# Fitting a minibinder to the β-sheet surface of an ATP synthase epsilon chain

The surface covered here is a largely hydrophobic patch of β-strands on the ATP synthase epsilon chain from Clostridia, bordered by loops and a few acidic side chains. A 72-residue minibinder lays two helices across it. All structures and binding effects below come from computation rather than experiment, so they may be mistaken.

Target sequence: MGKLFHLSVLTPEHEFYSGEVDMLDMSASDGRLCVLADHAPTVVGLTEGEMSFRDSRGVLRWAAASDGFMTVTQDETVVMLQSAEWPEDIDRVRAERSERAAREALLQQQDRQSYLMNQAMLLRAMTRLRVSQHHRVNQ

Starting binder: MTEEERQRRIRQARKLIRRSKRLLRQAPEGDRAPIESFLRWVQIVLKLAERGKPAPGSPDSNPEDWRKAIAE

In silico complex, binder last:
């Protein structure tokens, strides 16, 4: 167990998480970002991807995280997301349907805006499917 | 959307706006862009909630509602 810091994860729908953690791993524009208690103060733009952290009990937690930002200060780390979902709250059937629809749309001739939108939809669907696997589906 | 659900979404969006504005004022100038981008998005979420419309990207959302909110 490493040194603890306070993590707050907020969405427009609710406070997703608040508690002490010893690590946070997020997706940023330039790749994965791992935050520990001694991380230097920073502000980072976040991209669609898997979020994970280890709580004060040593339990690893995973969530699907959307675009947003993170601020790291000496007192706390604040993560603001457009949306966040726990593995057990993800509708896998709907995510599989979204993945298939996005892949089919990407095969069609499209302008640049539509192409980028469908790529974002595909990334979100794949993220939700990966995160849903942390729910006890393999047990 | 029920009136209770609408008011809840308004309260939460306002809370995020207040907290994001505080973080923005505390951030060094070179680090403000990600916060400003999120603020613009959540302000659209607030406008849609006030109008009884779904959040951007939800299953029931209408892109025209987003465009109207952005144009203001």
């Amino acid at each position: 167990m490493g040194k603890l810091f306070h993590l707050s994860v907020l969405t427009p729908e609710h406070e997703f998480y608040s508690g002490e953690v010893d690590m946070l791993d997020m997706s940023a524009s330039d790749g994965r970002l791992c935050v520990l208690a001694d991380h230097a103060p920073t502000v980072v733009g976040l991209t669609e991807g898997e979020m994970s952290f280890r709580d004060s009990r040593g339990v690893l937690r995973w969530a699907a995280a959307s675009d947003g930002f993170m601020t790291v200060t000496q007192d706390e780390t604040v993560v603001m997301l457009q949306s966040a979902e726990w593995p057990e709250d993800i509708d896998r059937v709907r995510a599989e349907r979204s993945e298939r629809a996005a892949r089919e749309a990407l095969l069609q001739q499209q302008d640049r805006q539509s192409y980028l939108m469908n790529q974002a939809m595909l990334l979100r669907a794949m993220t939700r499917l990966r995160v849903s696997q942390h729910h006890r589906v393999n047990q | 959307m029920t009136e209770e659900e609408r008011q809840r979404r308004i309260r939460q969006a306002r809370k995020l706006i207040r907290r994001s504005k505080r973080l923005l004022r505390q951030a060094p100038e070179g680090d403000r862009a990600p916060i400003e981008s999120f603020l613009r998005w959540v302000q659209i979420v607030l406008k849609l909630a006030e109008r009884g419309k779904p959040a951007p990207g939800s299953p029931d959302s209408n892109p025209e509602d987003w465009r109207k909110a952005i144009a203001e």

On the target, the patch is built from Leu10, Val43, Phe69, Val78, Met80 and Leu81, with a loop carrying Pro12 and Glu13 along one edge. The binder's first helix runs from that loop across the strands, presenting Arg8, Gln12, Leu16, Arg19, Ser20 and Leu23. Its second helix contributes Pro34, Ile35, Phe38 and Trp41.

Each step makes one or two swaps in the parent, meaning the best design so far, and is compared with it. Swaps always refer to binder positions.

## The first helix, from the Pro12 loop to the strands

Step 1, R9Y, gives a far poorer predicted binder. Binder Arg9 only grazes target Pro12, yet with tyrosine there the model cannot settle on a reliable pose. The old contact hardly explains so large a loss. Possibly a rigid ring is harder to accommodate beside the loop than a flexible, charged chain. Arg9 stays.

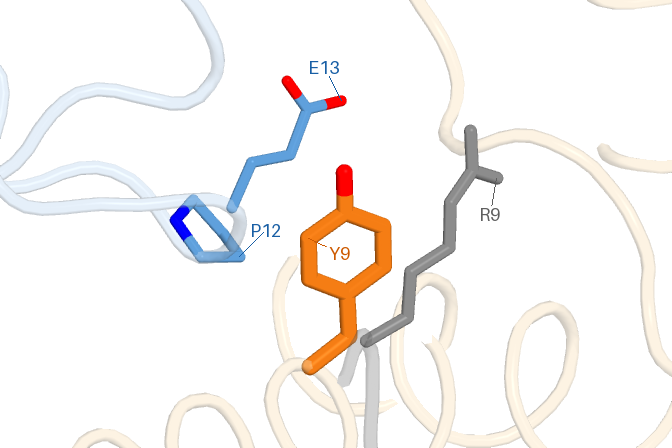
R9Y near target Pro12 and Glu13, with the old side chain in gray, the new one in orange and target residues in blue. Each close-up shows one of several predicted models, with close polar atoms joined by dashes; the description keeps to bonds found in a majority of the models.

Step 2 combines Q12I with A13E, and the result is a poorer predicted binder. Binder Gln12 hydrogen-bonds to the backbone of target Thr11 and His14. Isoleucine has no polar group for that job and only rests against Pro12 and Glu13. The new glutamate at binder position 13 meets target Pro12, while also bringing negative charge near an acidic loop. Either change could matter, and both are dropped.

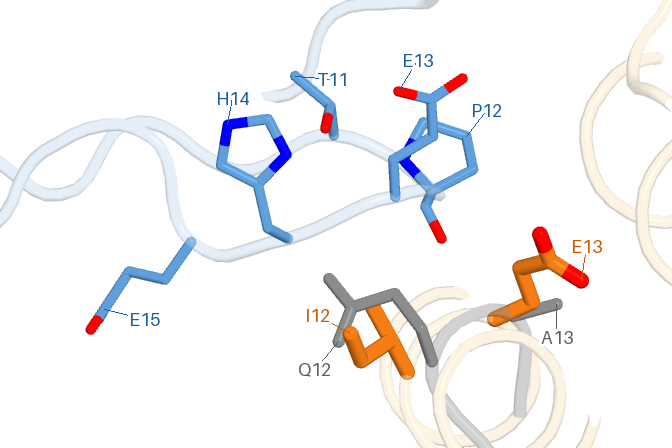
Q12I and A13E beside the target stretch from Thr11 to Glu15.

With R19Q in step 3, the design is about as good a predicted binder as the parent. Binder Arg19 lies over target Leu10, Val78 and Met80 and forms a salt bridge with Glu76. The shorter, neutral glutamine keeps only the Met80 contact. The salt bridge therefore seems dispensable, perhaps because water competes well for exposed charges. With nothing gained, the parent keeps arginine.

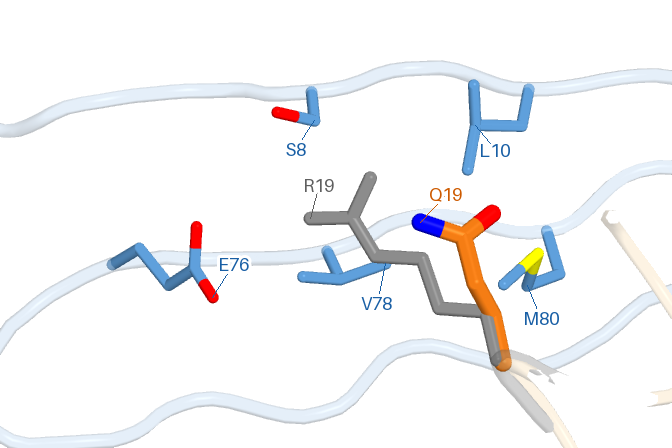
R19Q with target Ser8, Leu10, Glu76, Val78 and Met80.

Step 4 pairs L16E with R19F and produces a much poorer predicted binder. In the parent, Leu16 nestles among target Leu10, Thr11, Pro12 and Met80, while Arg19 reaches across to Glu76. The variant has no dependable pose. Burying a carboxylate in leucine's greasy site is a likely cost, but the new ring at 19 could also contribute. Neither swap is kept.

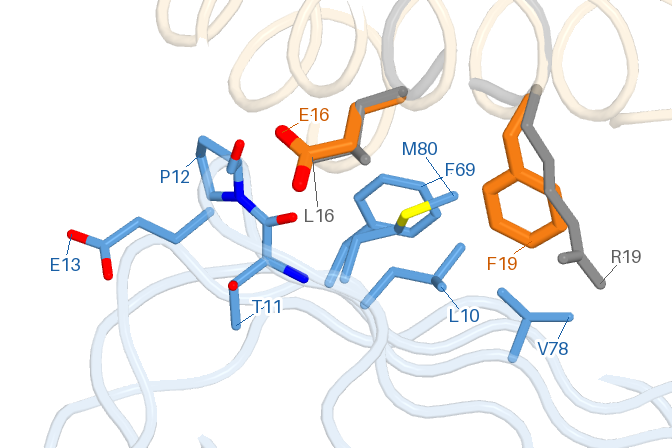
L16E and R19F laid onto the parent's pose, near target Leu10, Pro12, Phe69, Val78 and Met80.

Q12T, in step 5, leaves an essentially equal predicted binder. Threonine still touches target Pro12 and Glu13, but it loses glutamine's backbone hydrogen bonds, and binder Ser20 slips off target Phe69. Both losses also occur in step 2, so they probably do not explain that decline by themselves. Isoleucine's own chemistry or the added glutamate remains the suspect there. Gln12 is retained.

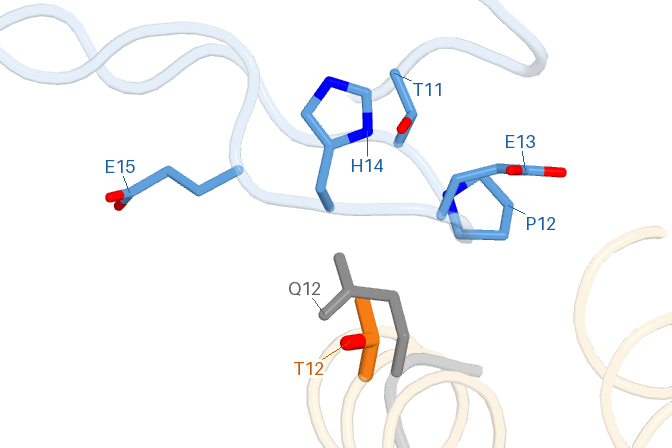
Q12T alongside target Thr11, Pro12, Glu13, His14 and Glu15.

## The second helix and the patch around Phe69

Step 6 tries W41N, which is neither a better nor a poorer predicted binder. Binder Trp41 spans target Pro12 and Gln82, whereas the small, polar asparagine reaches only Gln82. Elsewhere, binder Arg9 picks up a salt bridge with target Glu13, and binder Leu23 meets target Thr71. These may offset the lost packing, or the big indole may simply add little. The parent is unchanged.

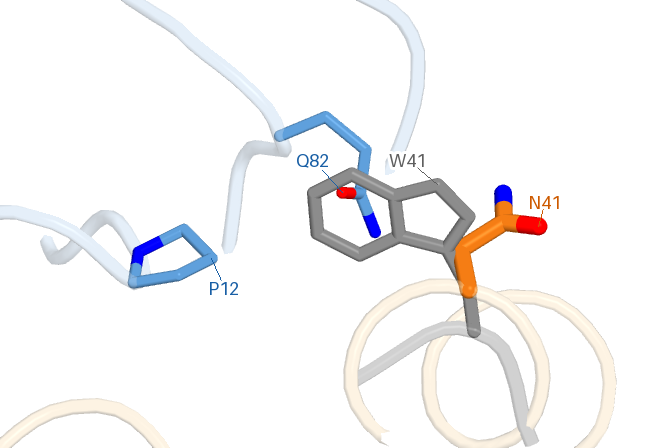
W41N next to target Pro12 and Gln82.

A far poorer predicted binder comes out of step 7, D31E with F38E. Binder Asp31 sits in a loop against target Val43, and binder Phe38 presses onto target Phe69, Met80 and Leu81. After the swaps, no convincing complex forms in the model. Trading an aromatic ring for a charge on that nonpolar surface looks more disruptive than lengthening an acid, although this pair cannot separate the two. Both are discarded.

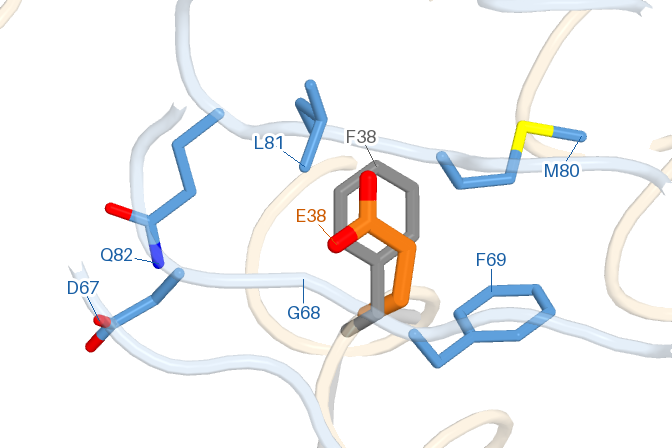
F38E laid onto the parent's pose, among target Asp67, Gly68, Phe69, Met80, Leu81 and Gln82.

Step 8 makes F38L alone, and it too is a much poorer predicted binder. Leucine preserves the hydrophobic character, yet the model no longer places the binder with any certainty. Being greasy is apparently not enough here. The reach and flat face of phenylalanine may be needed to cover target Phe69, Met80 and Leu81 together, so Phe38 remains.

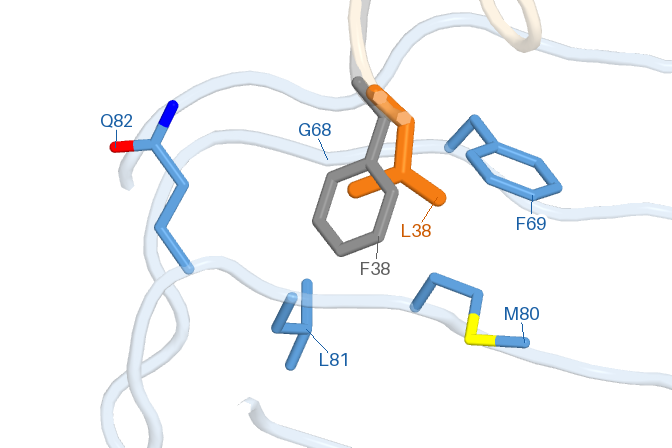
F38L laid onto the parent's pose, with target Gly68, Phe69, Met80, Leu81 and Gln82.

In step 9, W41Y plus R67K yields a better predicted binder. Tyr41 touches target Pro12 and Gln82 just as tryptophan does, and a smaller ring with a hydroxyl may suit this partly polar rim. Position 67, in the binder's third helix, makes no lasting target contact as either arginine or lysine. Binder Leu23 gains target Thr71, while binder Pro34 loses target Val44. Location makes tyrosine the more obvious candidate, but neither swap is tested alone. Both enter the new parent.

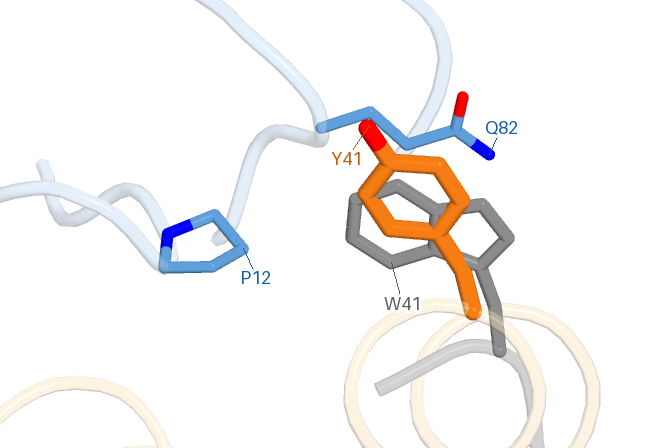
W41Y beside target Pro12 and Gln82.

## The helix faces around Leu10, Pro12 and Met80

Step 10 introduces L16N, a far poorer predicted binder than the new parent. Asparagine is close to leucine in size, but it offers a polar amide to the site formed by target Leu10, Thr11, Pro12 and Met80. The modelled pose becomes unreliable. Together with step 4, this suggests that the site penalizes polar groups, which would shed water without finding good partners. Leu16 stays.

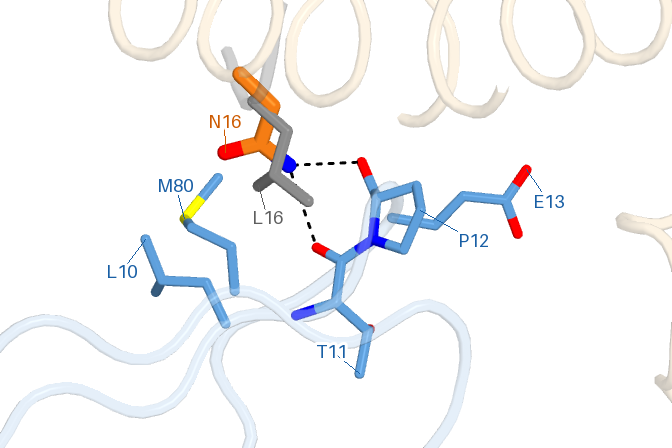
L16N among target Leu10, Thr11, Pro12, Glu13 and Met80.

F38L returns in step 11 alongside V45P, and the pair makes a much poorer predicted binder. In this parent, Phe38 touches target Gln82 as well as Phe69, Met80 and Leu81, and binder Val45 leans on target Pro12. The variant has no trustworthy placement. Proline tends to break helices, but F38L alone has the same effect in the earlier parent, so the cost of V45P is unknown. Neither is carried forward.

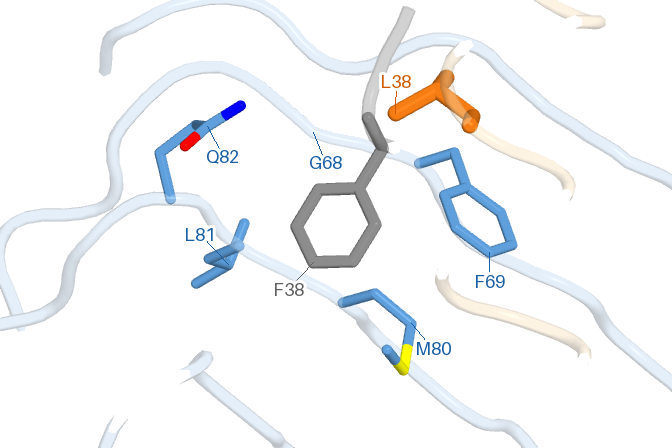
F38L with target Gly68, Phe69, Met80, Leu81 and Gln82.

## Outlying loops and the rim of the interface

Step 12, T2S, is an equivalent predicted binder. Position 2 lies just ahead of the first helix, and neither residue holds a contact with the target. Both have a small hydroxyl side chain that can cap a helix, so little change is chemically reasonable. The parent keeps threonine.

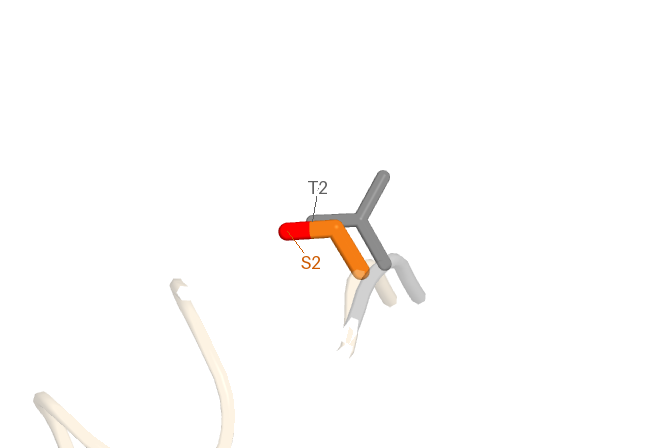
T2S, with no target residue close enough to be drawn.

After K53L in step 13, the design is again on a par with the parent as a predicted binder. This binder loop position engages the target with neither lysine nor leucine. Added hydrophobicity presumably buys nothing without a surface to bury it against, and the swap is not adopted.

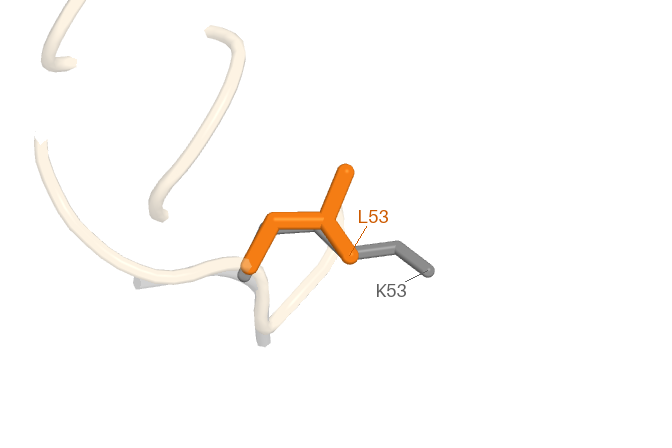
K53L, with no target residue near enough to appear.

Step 14 makes R9F, giving a poorer predicted binder. Where arginine only brushes target Pro12, phenylalanine lies against Leu10, Pro12 and His14, and the whole binder shifts. Binder Met1 now reaches target His14, and binder Arg8 pairs with target Glu15. Binder Gln12 moves onto target Leu10, giving up its hydrogen bond to Thr11 and its packing on Pro12 and Glu13. The ring seems to win its contacts by displacing a better arrangement, so the swap is dropped.

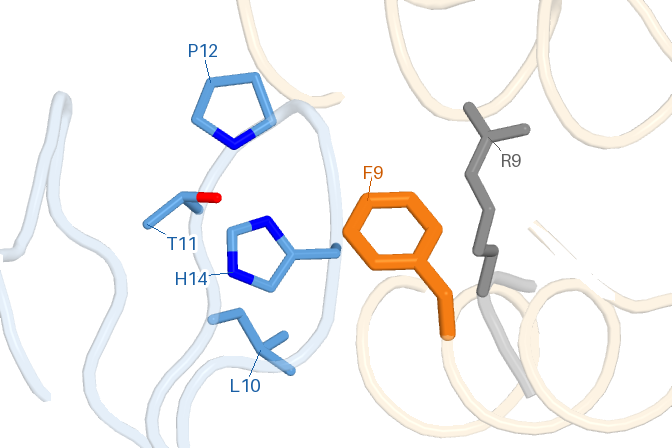
R9F with the old binder laid onto the new pose, near target Leu10, Thr11, Pro12 and His14.

R9K, step 15, is a comparable predicted binder to the parent. Lysine skims target Pro12 and Glu13, much as arginine skims Pro12. Set beside the tyrosine and phenylalanine results, this suggests that a flexible, positive side chain suits the acidic edge better than an aromatic one. Lysine offers no advantage, and Arg9 stays.

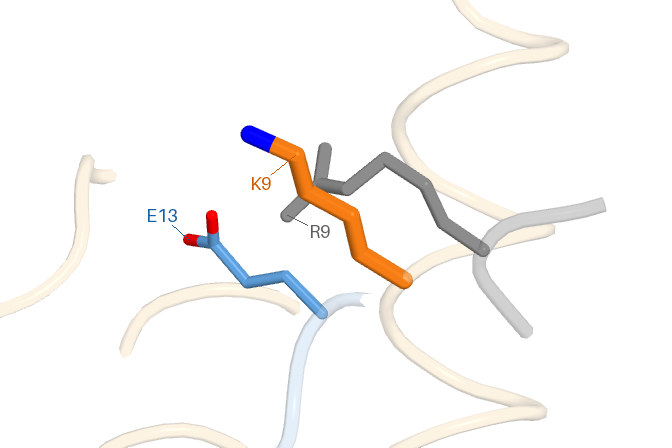
R9K near target Glu13.

## Across the strands and their borders

Step 16 brings S20F and I35Y together, and the outcome is a far poorer predicted binder. In the parent, Ser20 and Ile35 approach target Phe69 from different helices, with Ile35 also touching Val43. The variant lacks a credible pose. Two added rings may overcrowd a space that is already filled, though either could be responsible alone. Both original residues remain.

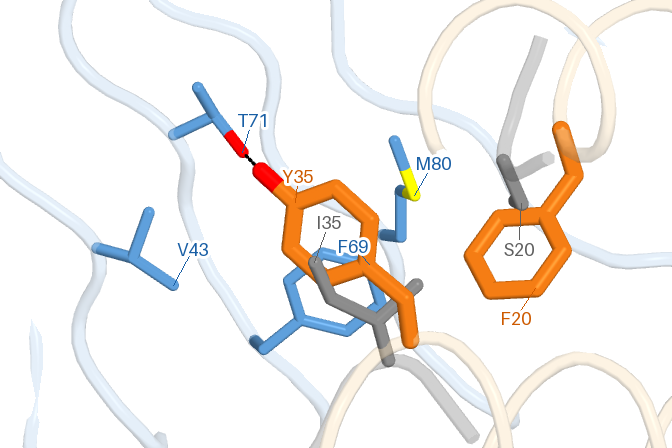
S20F and I35Y around target Val43, Phe69, Thr71 and Met80.

With P59Q, step 17 delivers much the same predicted binder. Binder Pro59 sits in a loop touching Arg94 on a target helix, away from the main patch, and glutamine maintains that contact. This outlying spot appears not to depend on proline's shape or rigidity. The parent is left as it is.

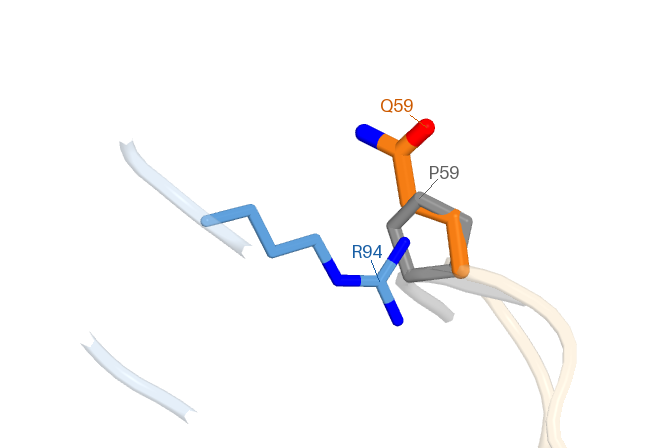
P59Q beside target Arg94.

Step 18 tests R8M and gives no better or poorer a predicted binder. Binder Arg8 donates a hydrogen bond to the backbone of target Glu13, while methionine makes no persistent contact. As at positions 12 and 19, a polar link at the border can apparently go at little cost. Arg8 is kept.

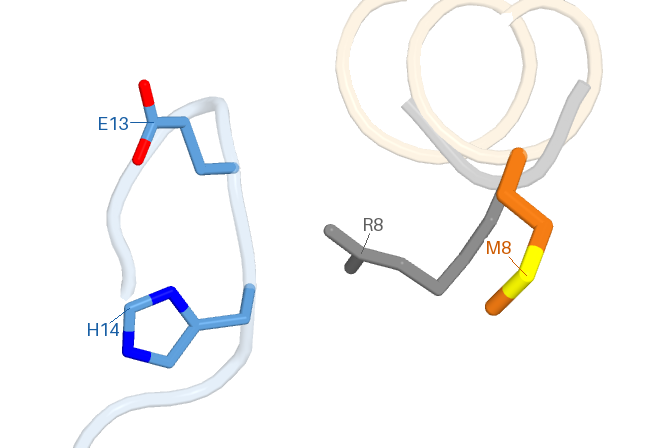
R8M near target Glu13 and His14.

In step 19, L16V makes a better predicted binder. Leucine touches target Leu10, Thr11, Pro12 and Met80, but the shorter valine touches only Leu10. Binder Leu23 gains target Val78, and binder Gln12 comes off target Pro12. Unlike asparagine and glutamate, valine keeps the site nonpolar, and its smaller size may let the helix settle more comfortably on the strands. That is an inference, since the contacts alone do not account for the gain. Val16 is carried forward.

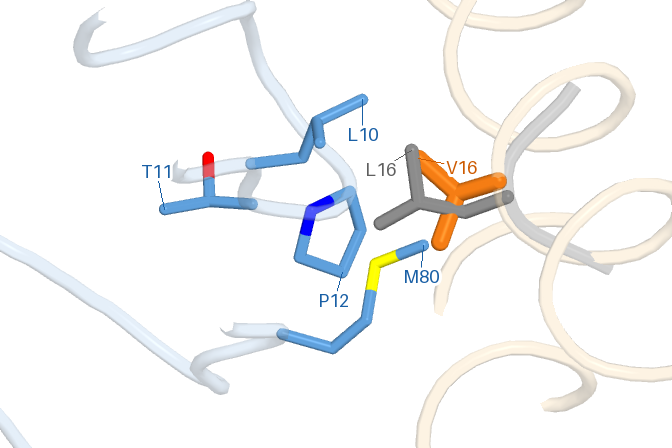
L16V with target Leu10, Thr11, Pro12 and Met80.

## What this target wants from a binder

The best design overall carries L16V, W41Y and R67K. It is a far better predicted binder than the starting sequence, and its interface is modelled with confidence.

Final binder: MTEEERQRRIRQARKVIRRSKRLLRQAPEGDRAPIESFLRYVQIVLKLAERGKPAPGSPDSNPEDWKKAIAE

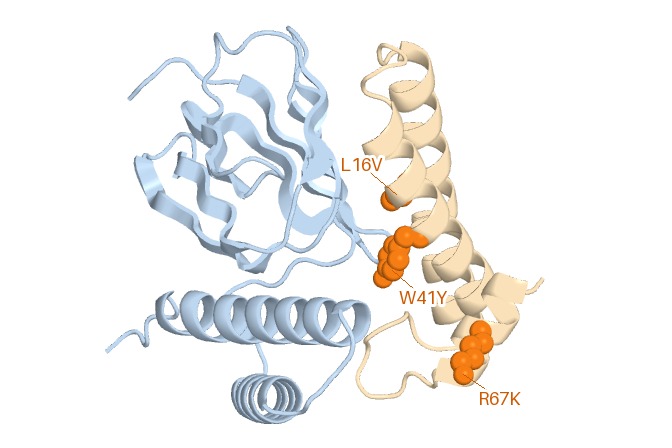
The whole final complex, with the target in pale blue, the binder in pale orange and the side chains that differ from the start as orange spheres.

The predictions favor a closely fitted hydrophobic center. Binder position 38 wants phenylalanine, which in the final model covers target Pro12, Phe69, Met80, Leu81 and Gln82. Even leucine is a poor substitute. Position 16 wants a compact nonpolar side chain against target Leu10, with valine preferred to leucine. Binder Ser20, Leu23 and Ile35 complete the cover over target Phe69, and Leu23 extends to Thr71 and Val78.

At the rim, the predictions favor arginine or lysine at binder position 9, and Arg9 ends up in a salt bridge with target Glu13. Tyrosine at 41 is a reasonable choice against target Pro12 and Gln82, though its benefit is only seen together with R67K. The polar links from binder Arg8, Gln12 and Arg19 can each be given up with little predicted effect, and positions 2, 53 and 59 tolerate the swaps tried.

The predictions argue against polar or charged groups at binder positions 16 and 38, aromatic rings at 9, and enlarging 20 and 35 together. On this surface, a side chain's fit appears to matter more than how much of the target it touches.